Interviewer: The target is GreA, a bacterial transcription elongation factor. Where does the minibinder sit on it?

Target sequence: MNEEMIHEPLSGILLTPEGHAALQQELEYLTTVKRPEIADRIRESQQHGEFSEDNSELDEVKFEQAMVENRIGELKAIFGNAHILEPDNIPTDRVGIGSLVTVEDLEFSDKFEVRIVSSIESDPSRDLLSNESPMGTALYGHAPGDSVVFDTPDGKKRYKIHTITR

Starting binder: GEEEEEEEEEEEELEFLKRMLKMFLKFLKMVEEVIEENYESGDEAALELQLSYVMNPFMNFMKDKIEERRRRQ

Predicted structure:
């Protein structure tokens, strides 16, 4: 056994600084605003829900409560395992987590940017692309000038990587 | 009498089942929305994660309702 075997870092979730801040804001909102609001709605439903059909409204609020509490638990677990990605550690010679990648769709000659993030931060509507998505997986580890091919439900896609920035 | 009491228990149980069916249908609609939002990406990891965000709390909600019903009986 020699030391060239990579000593894996402690397992953890890599978050961009923006992603970490957004999740922190969500946790604060859920704990300081949403949780008390749901508690108030439950109390109001119990005070006015003496009829059987009114219990359906309580059922819905209780399910919403379960969703909020589950999300709070998930966020706390994320923060217990998260590492904030240092900007200087974001790779630019190959696509990695945090990389801002300019790509060209070779079929339509259309250029756009995506930032590669962990699945937790994924939001395609904001051009935040999971490294576990088909496109993200295909791009990951590649260098500027490389072309990639991957399958989507809409068919095979062909992209060229132009630049990788931070 | 006993017949009226038995009928009342059957109506109460039917109303409980109707409420749980309503909540299950709401859950299925949420699952459908998750599938529709994630289908075209082909990202199975994202789909699985998004499904768990709805499935886990629904399971906990149902467990609580079943336990609550059992305690009343």
């Amino acid at each position: 056994m020699n030391e060239e075997m990579i000593h894996e870092p402690l397992s953890g979730i890599l978050l961009t600084p923006e992603g970490h801040a957004a999740l922190q804001q969500e946790l604060e909102y859920l704990t300081t605003v949403k949780r008390p609001e749901i508690a108030d709605r439950i109390r109001e439903s119990q005070q006015h829900g003496e009829f059987s059909e009114d219990n359906s409204e309580l059922d819905e609020v209780k399910f919403e409560q379960a969703m909020v509490e589950n999300r709070i638990g998930e966020l706390k677990a994320i923060f217990g395992n998260a590492h904030i990605l240092e900007p200087d550690n974001i790779p630019t010679d190959r696509v990695g987590i945090g990389s801002l990648v300019t790509v060209e769709d070779l079929e339509f000659s259309d250029k756009f940017e995506v930032r590669i993030v962990s699945s937790i931060e994924s939001d395609p509507s904001r051009d935040l692309l999971s490294n576990e998505s088909p496109m993200g997986t295909a791009l990951y580890g590649h260098a500027p000038g490389d072309s990639v091919v991957f399958d989507t439900p809409d068919g095979k896609k062909r992209y060229k990587i132009h630049t990788i920035t931070r | 009498g006993e017949e009226e009491e038995e009928e009342e228990e059957e109506e109460e149980e039917l109303e409980f089942l109707k409420r749980m069916l309503k909540m299950f249908l709401k859950f299925l609609k949420m699952v459908e929305e998750v599938i529709e939002e994630n289908y075209e990406s082909g990202d199975e990891a994202a789909l699985e994660l998004q499904l768990s965000y709805v499935m886990n709390p629904f399971m906990n909600f149902m467990k609580d309702k079943i336990e609550e019903r059992r305690r009343r009986q």

Designer: Its two helices lie against a GreA helix and a neighbouring patch that includes several loops. Every structure and outcome here is a computed prediction, untested by experiment. Each design makes replacements in the best binder so far, the parent.

Interviewer: In E40Q+F61I, binder Glu40 starts near the like-charged target Asp154, and binder Phe61 rests on target Asp59, Lys62 and Phe63. Is GreA held more firmly?

Designer: No, far less firmly in the prediction, so the parent stays. No reliable pose emerges. Isoleucine may be a poor substitute for the broad ring, but either replacement could be responsible.

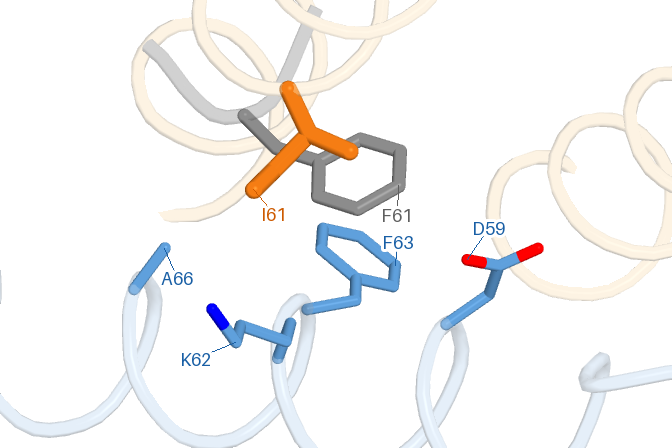
F61I beside target Asp59, Lys62, Phe63 and Ala66, with the old side chain gray, the new one orange and target residues blue. Here and below, any dashes link polar atoms that lie close in one sampled model; the text follows the consensus of the predictions, so the two can differ.

Interviewer: In S41T+A46L, binder Ser41 grazes target Pro134 and Pro153, while binder Ala46 has no regular partner. Does the design keep, gain or lose binding?

Designer: It is predicted to gain, and becomes the parent. Both new side chains meet target Pro124, and the leucine also reaches target Ser122. Covering the proline ring with nonpolar groups probably helps, though I can't divide the credit.

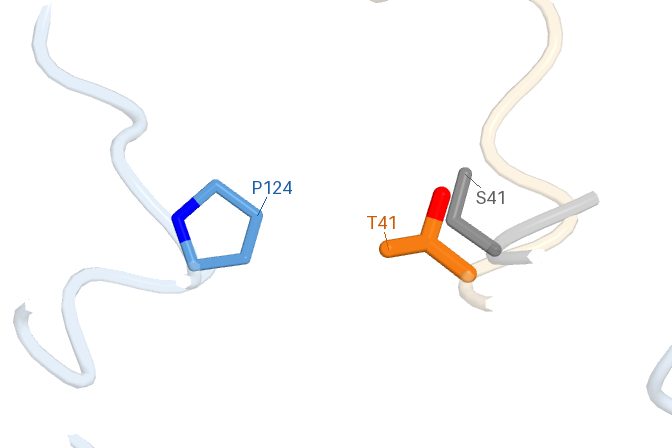
S41T beside target Pro124.

Interviewer: F61L alone replaces the ring lying on target Asp59, Lys62 and Phe63. Which binds more strongly, design or parent?

Designer: The parent, by a wide predicted margin. Leucine keeps only target Phe63, and binder Leu49 leaves target Ser119. Hydrogen bonds appear from binder Lys22 and Tyr53 to target Ser56 and Arg71, respectively, but apparently cannot make up for the ring's coverage.

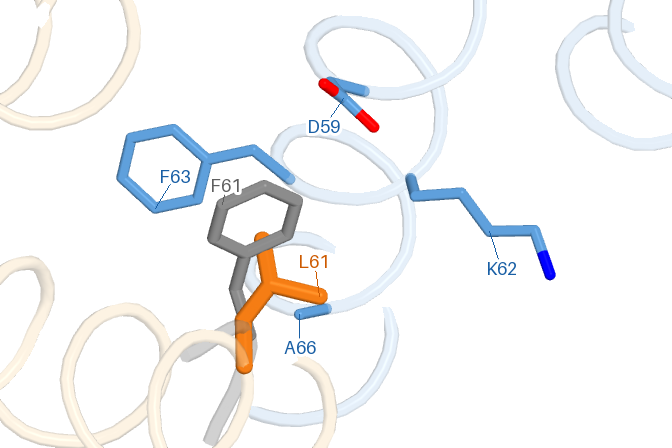
F61L beside target Asp59, Lys62, Phe63 and Ala66.

Interviewer: E40L+D43K changes binder Glu40, which brushes target Pro153, and Asp43, in the binder's loop against target Ser133. Is the hold firmer?

Designer: No, it is predicted to be much weaker, with no dependable pose. Reversing the loop's charge might disturb the turn or its fit, but the two effects can't be separated.

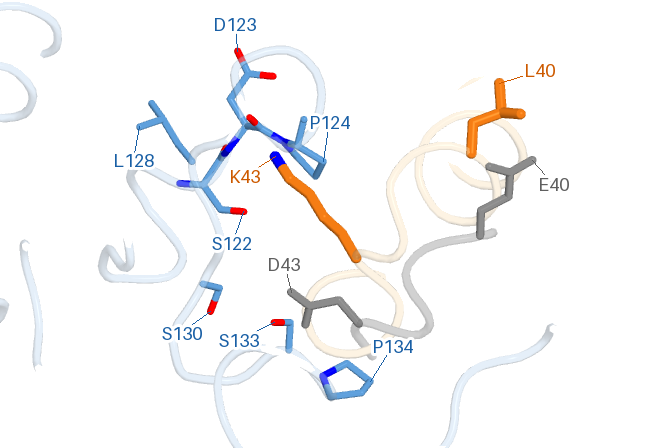
E40L+D43K laid onto the parent's pose, with target Ser122, Pro124, Ser133 and Pro134 among the residues drawn.

Interviewer: Y53R replaces a tyrosine on the binder's second helix that leans on target Glu74. Is binding kept, gained or lost?

Designer: A gain is predicted, and this becomes the parent. Arginine still lies against Glu74 and adds a salt bridge to it. That pairing plausibly outweighs both the nearby positive charge of target Arg71 and binder Leu49 losing contact with target Ser119.

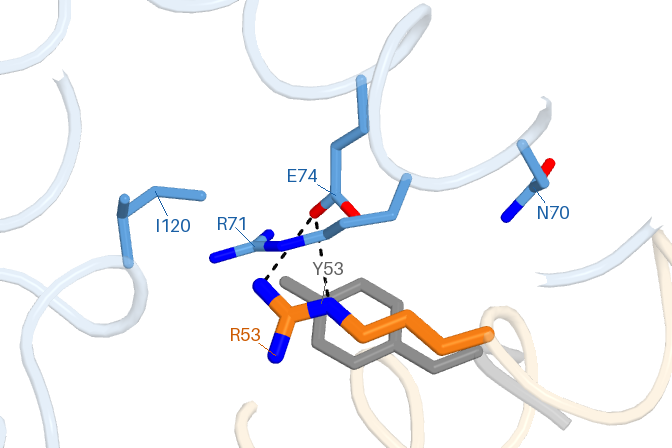
Y53R among target Asn70, Arg71, Glu74 and Ile120.

Interviewer: Rank F61L+R69H against this parent. Binder Phe61 still covers target Asp59, Lys62 and Phe63, while binder Arg69 makes no lasting contact.

Designer: The parent is expected to bind more strongly. Leucine touches target Lys62 and Phe63 but misses Asp59, histidine finds no partner, and binder Met23 loses target Glu60. Since F61L also hurts alone, the missing ring is the likely cause.

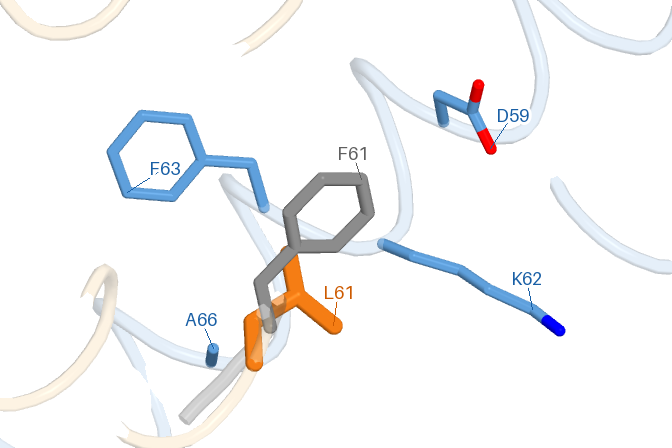
F61L with target Asp59, Lys62, Phe63 and Ala66.

Interviewer: E15N changes a glutamate on the binder's first helix with no stable contact. Is GreA bound more firmly?

Designer: No, about as firmly, as modelled. Asparagine doesn't engage the target either, so this charge seems dispensable. The parent stays.

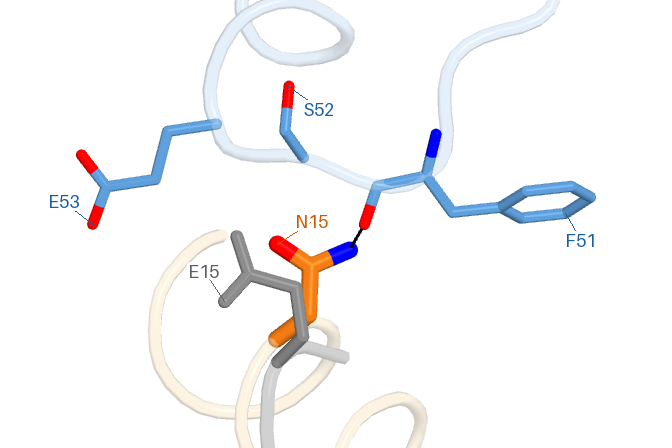
E15N near target Phe51, Ser52 and Glu53.

Interviewer: E15N+K18R also changes binder Lys18, which likewise has no consistent partner. Does that keep, gain or lose binding?

Designer: It is expected to keep it, and isn't carried forward. The asparagine now skims target Asn55, probably too lightly to matter, and the arginine remains free.

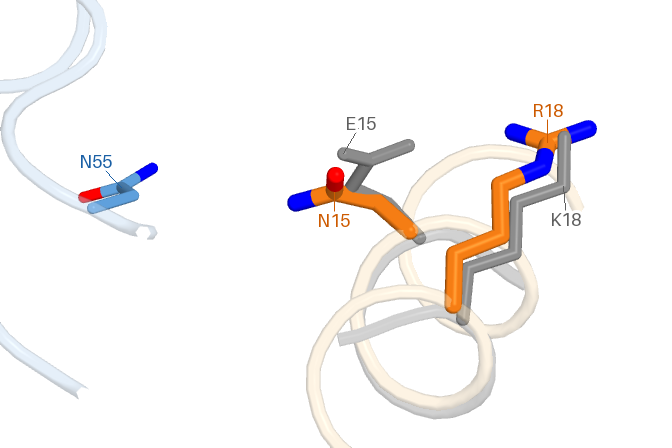
E15N+K18R near target Asn55.

Interviewer: In E12R+Y39K, binder Glu12 has no settled contact, and binder Tyr39 just reaches target Pro153. Which is stronger, design or parent?

Designer: Neither; their predicted binding looks equivalent, so the parent remains. Arginine gains no partner, and lysine brushes Pro153 as tyrosine does. Both positions appear peripheral.

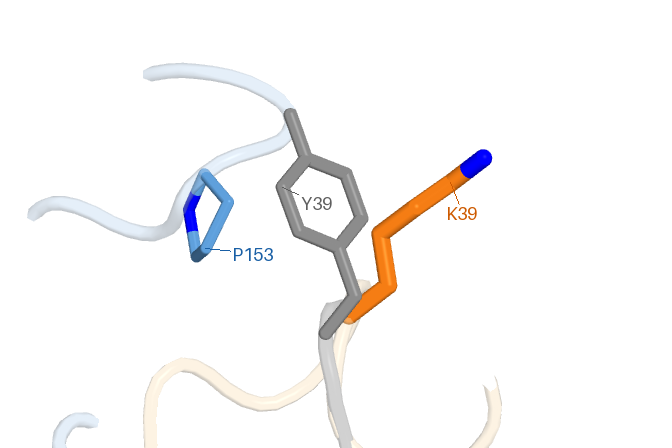
Y39K beside target Pro153.

Interviewer: E8K+L49I changes binder Glu8, off the interface, and binder Leu49, which rests on target Ile120. Does the grip tighten?

Designer: No, the modelled grip is about the same, and neither replacement is retained. Lysine stays off the interface, while isoleucine meets target Ser119 instead of Ile120, seemingly an even trade.

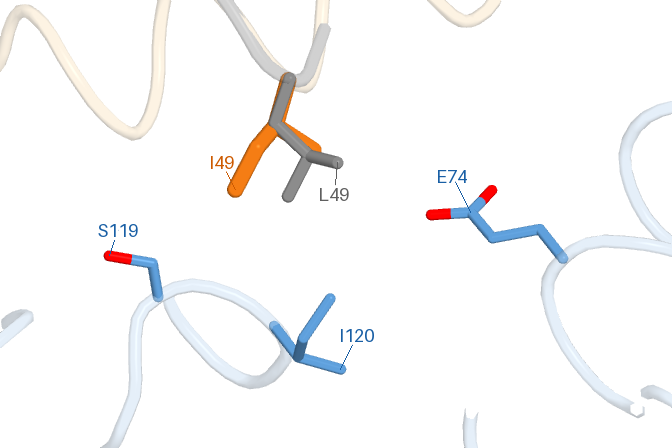
L49I with target Glu74, Ser119 and Ile120.

Interviewer: In M23L+L49R, binder Met23 spans target Asp59, Glu60 and Phe63, and binder Leu49 meets target Ile120. Is binding kept, gained or lost?

Designer: The prediction is a loss. Arginine touches target Ser119 and Ile120 and hydrogen-bonds to that serine, including its backbone, but the new leucine misses target Phe63. Binder Ala45, Leu46 and Phe61 also lose target Glu132, Ser122 and Asp59, respectively. The lost packing probably outweighs the hydrogen bonds, though neither replacement can be singled out.

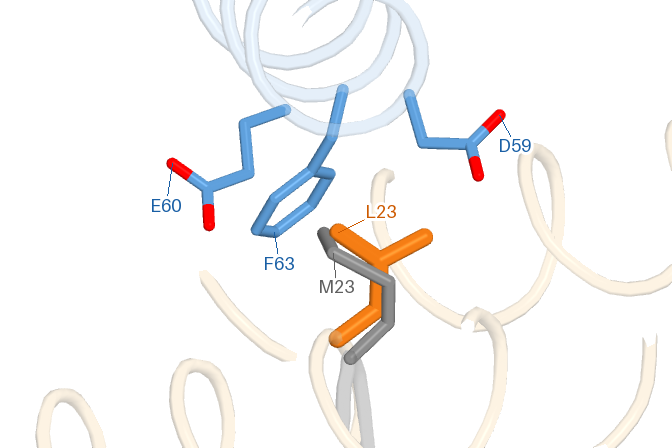
M23L beside target Asp59, Glu60 and Phe63.

Interviewer: E40A shortens a binder glutamate that now grazes target Thr152 and Pro153. How does it rank against the parent?

Designer: They look equivalent in predicted strength, and the parent stays. Alanine still brushes Pro153. The glutamate seems unnecessary, which casts suspicion on F61I and D43K in the earlier pairs, although glutamine and leucine need not behave like alanine.

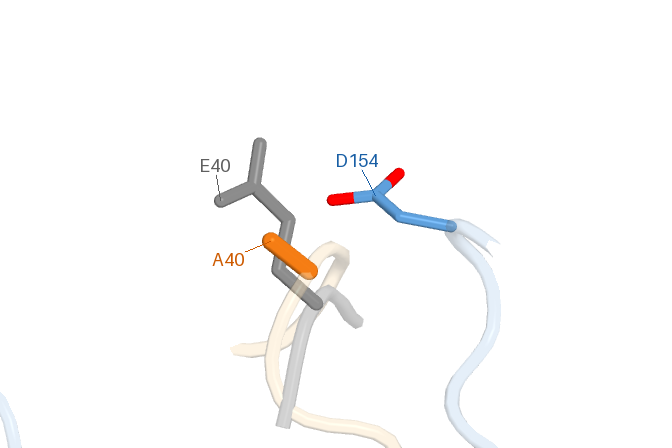
E40A near target Asp154.

Interviewer: L49I alone reshapes the binder side chain lying on target Ile120. Is the target held more firmly?

Designer: No, about as firmly in the prediction, so it isn't adopted. Contact again shifts to target Ser119, suggesting that this spot accepts either nonpolar shape.

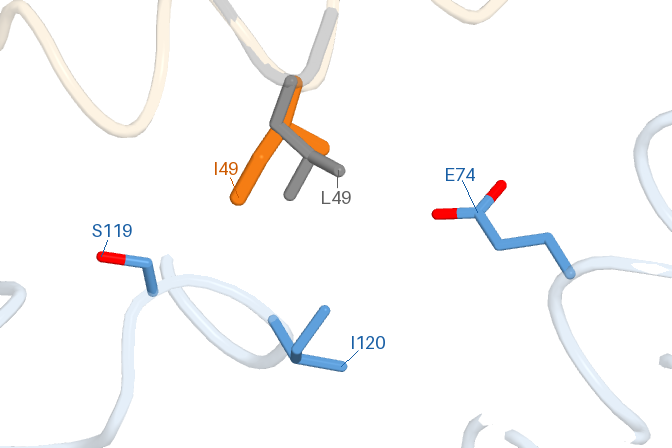
L49I beside target Glu74, Ser119 and Ile120.

Interviewer: F61E+K65R replaces the ring on target Asp59, Lys62 and Phe63, plus the binder lysine salt-bridged to that aspartate. Does it keep, gain or lose binding?

Designer: It is expected to lose a great deal. Arginine preserves the bridge, lies against target Asp59 and hydrogen-bonds to its backbone, but glutamate touches only target Lys62. Losing the ring and placing an acid near Asp59 are plausible causes, in line with the other Phe61 replacements.

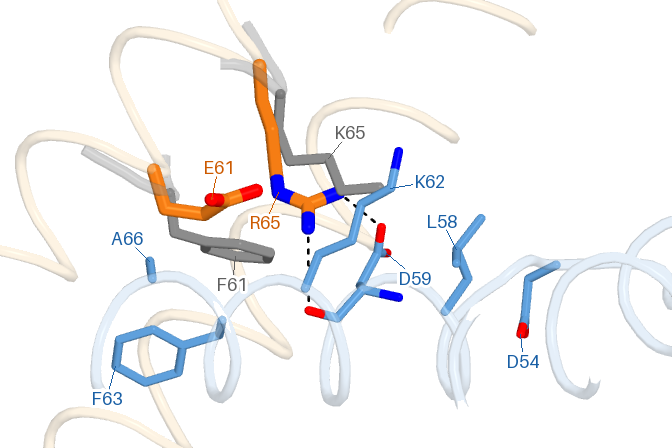
F61E+K65R with target Asp54, Leu58, Asp59, Lys62, Phe63 and Ala66.

Interviewer: In L49F+F58N, binder Leu49 starts against target Ile120, and binder Phe58 against target Phe63. Does design or parent bind more strongly?

Designer: The parent is predicted to be far stronger, and the design has no trustworthy placement. Asparagine removes an aromatic partner for target Phe63, while the new phenylalanine may crowd its spot. Either could contribute.

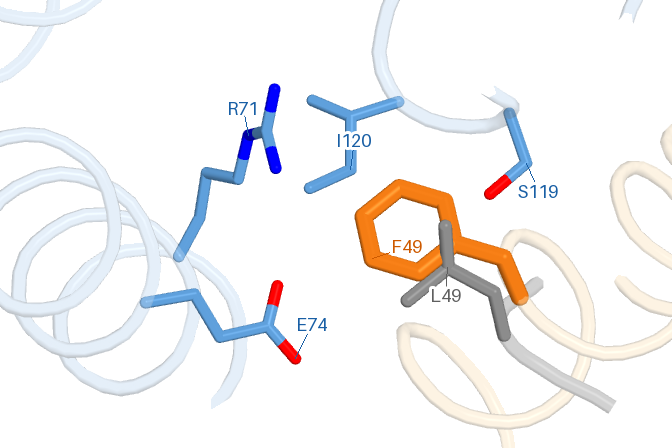
L49F with target Arg71, Glu74, Ser119 and Ile120.

Interviewer: E2G removes a side chain near the binder's N-terminus, away from GreA. Is binding firmer?

Designer: No, computed binding is about the same, and the parent remains. Glycine makes no contact either. It can loosen a helix, but that probably matters little at this tip.

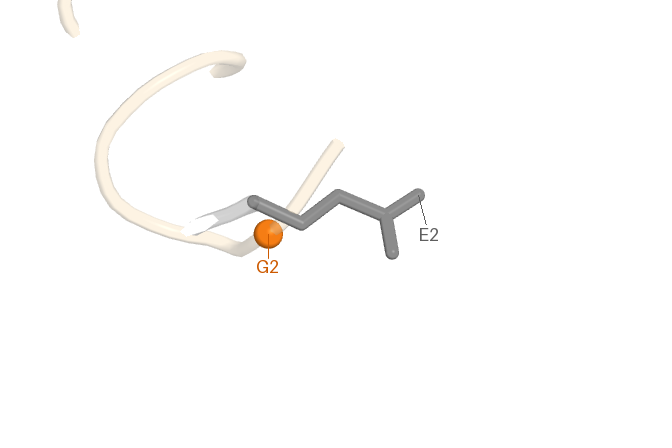
E2G with the parent laid onto the new pose, and no target residue close enough to draw.

Interviewer: In Y39V+L46D, binder Tyr39 skims target Pro153, and binder Leu46 covers target Ser122 and Pro124. Is binding kept, gained or lost?

Designer: A loss is expected. Valine still skims Pro153, but aspartate finds no stable partner. Binder Thr41, Leu49 and Arg53 also stop nestling against target Pro124, Ile120 and Glu74, respectively. Since position 39 tolerates lysine, I suspect the charge replacing Leu46, though it isn't isolated.

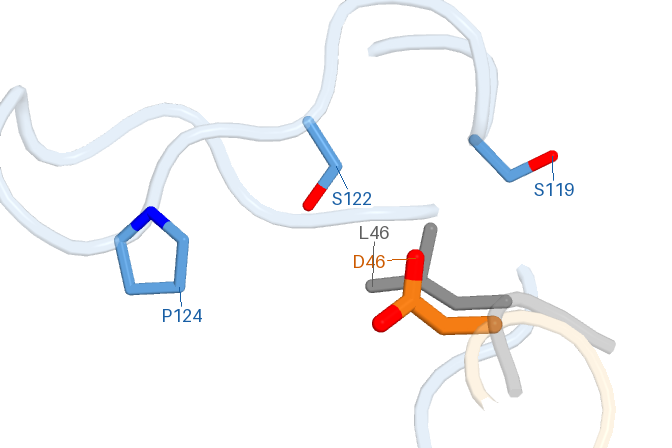
L46D near target Ser119, Ser122 and Pro124.

Interviewer: Which design is best overall?

Designer: The one carrying S41T+A46L+Y53R. It is predicted to bind far better than the starting binder, with a confidently modelled interface.

Final binder: GEEEEEEEEEEEELEFLKRMLKMFLKFLKMVEEVIEENYETGDEALLELQLSRVMNPFMNFMKDKIEERRRRQ

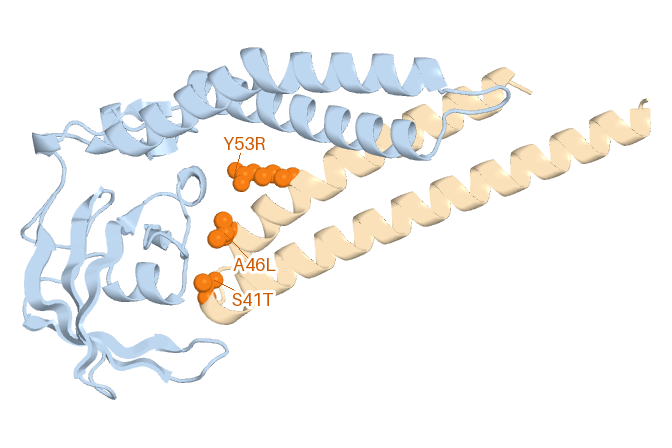
The final complex, with GreA pale blue, the binder pale orange and side chains that differ from the start as orange spheres.

Interviewer: What does this target want from a binder?

Designer: The predictions favor a nonpolar cluster around target Phe63, formed by binder Met23, Met30, Phe58 and Phe61, with binder Pro57 alongside on target Ala66, Met67 and Asn70. The case for an aromatic ring is clearest at 61. Support for Met23 and Phe58 comes from paired replacements, and for Met30 and Pro57 from contacts alone.

They also favor positive side chains facing the target helix's acids, notably binder Arg53 at target Glu74. Binder Arg19 and Lys65 similarly pair with target Asp59, and binder Lys22 with target Glu60. On the neighbouring patch, they favor binder Thr41 and Leu46 together over target Pro124, and leucine or isoleucine at binder position 49.

They argue against leucine or an acid at binder position 61 and, less certainly, against an acid at 46 or lysine at 43. Extra hydrogen bonds don't rescue the designs that give up packing, and the replacements at binder positions 2, 8, 12, 15 and 18 leave predicted binding about where it is.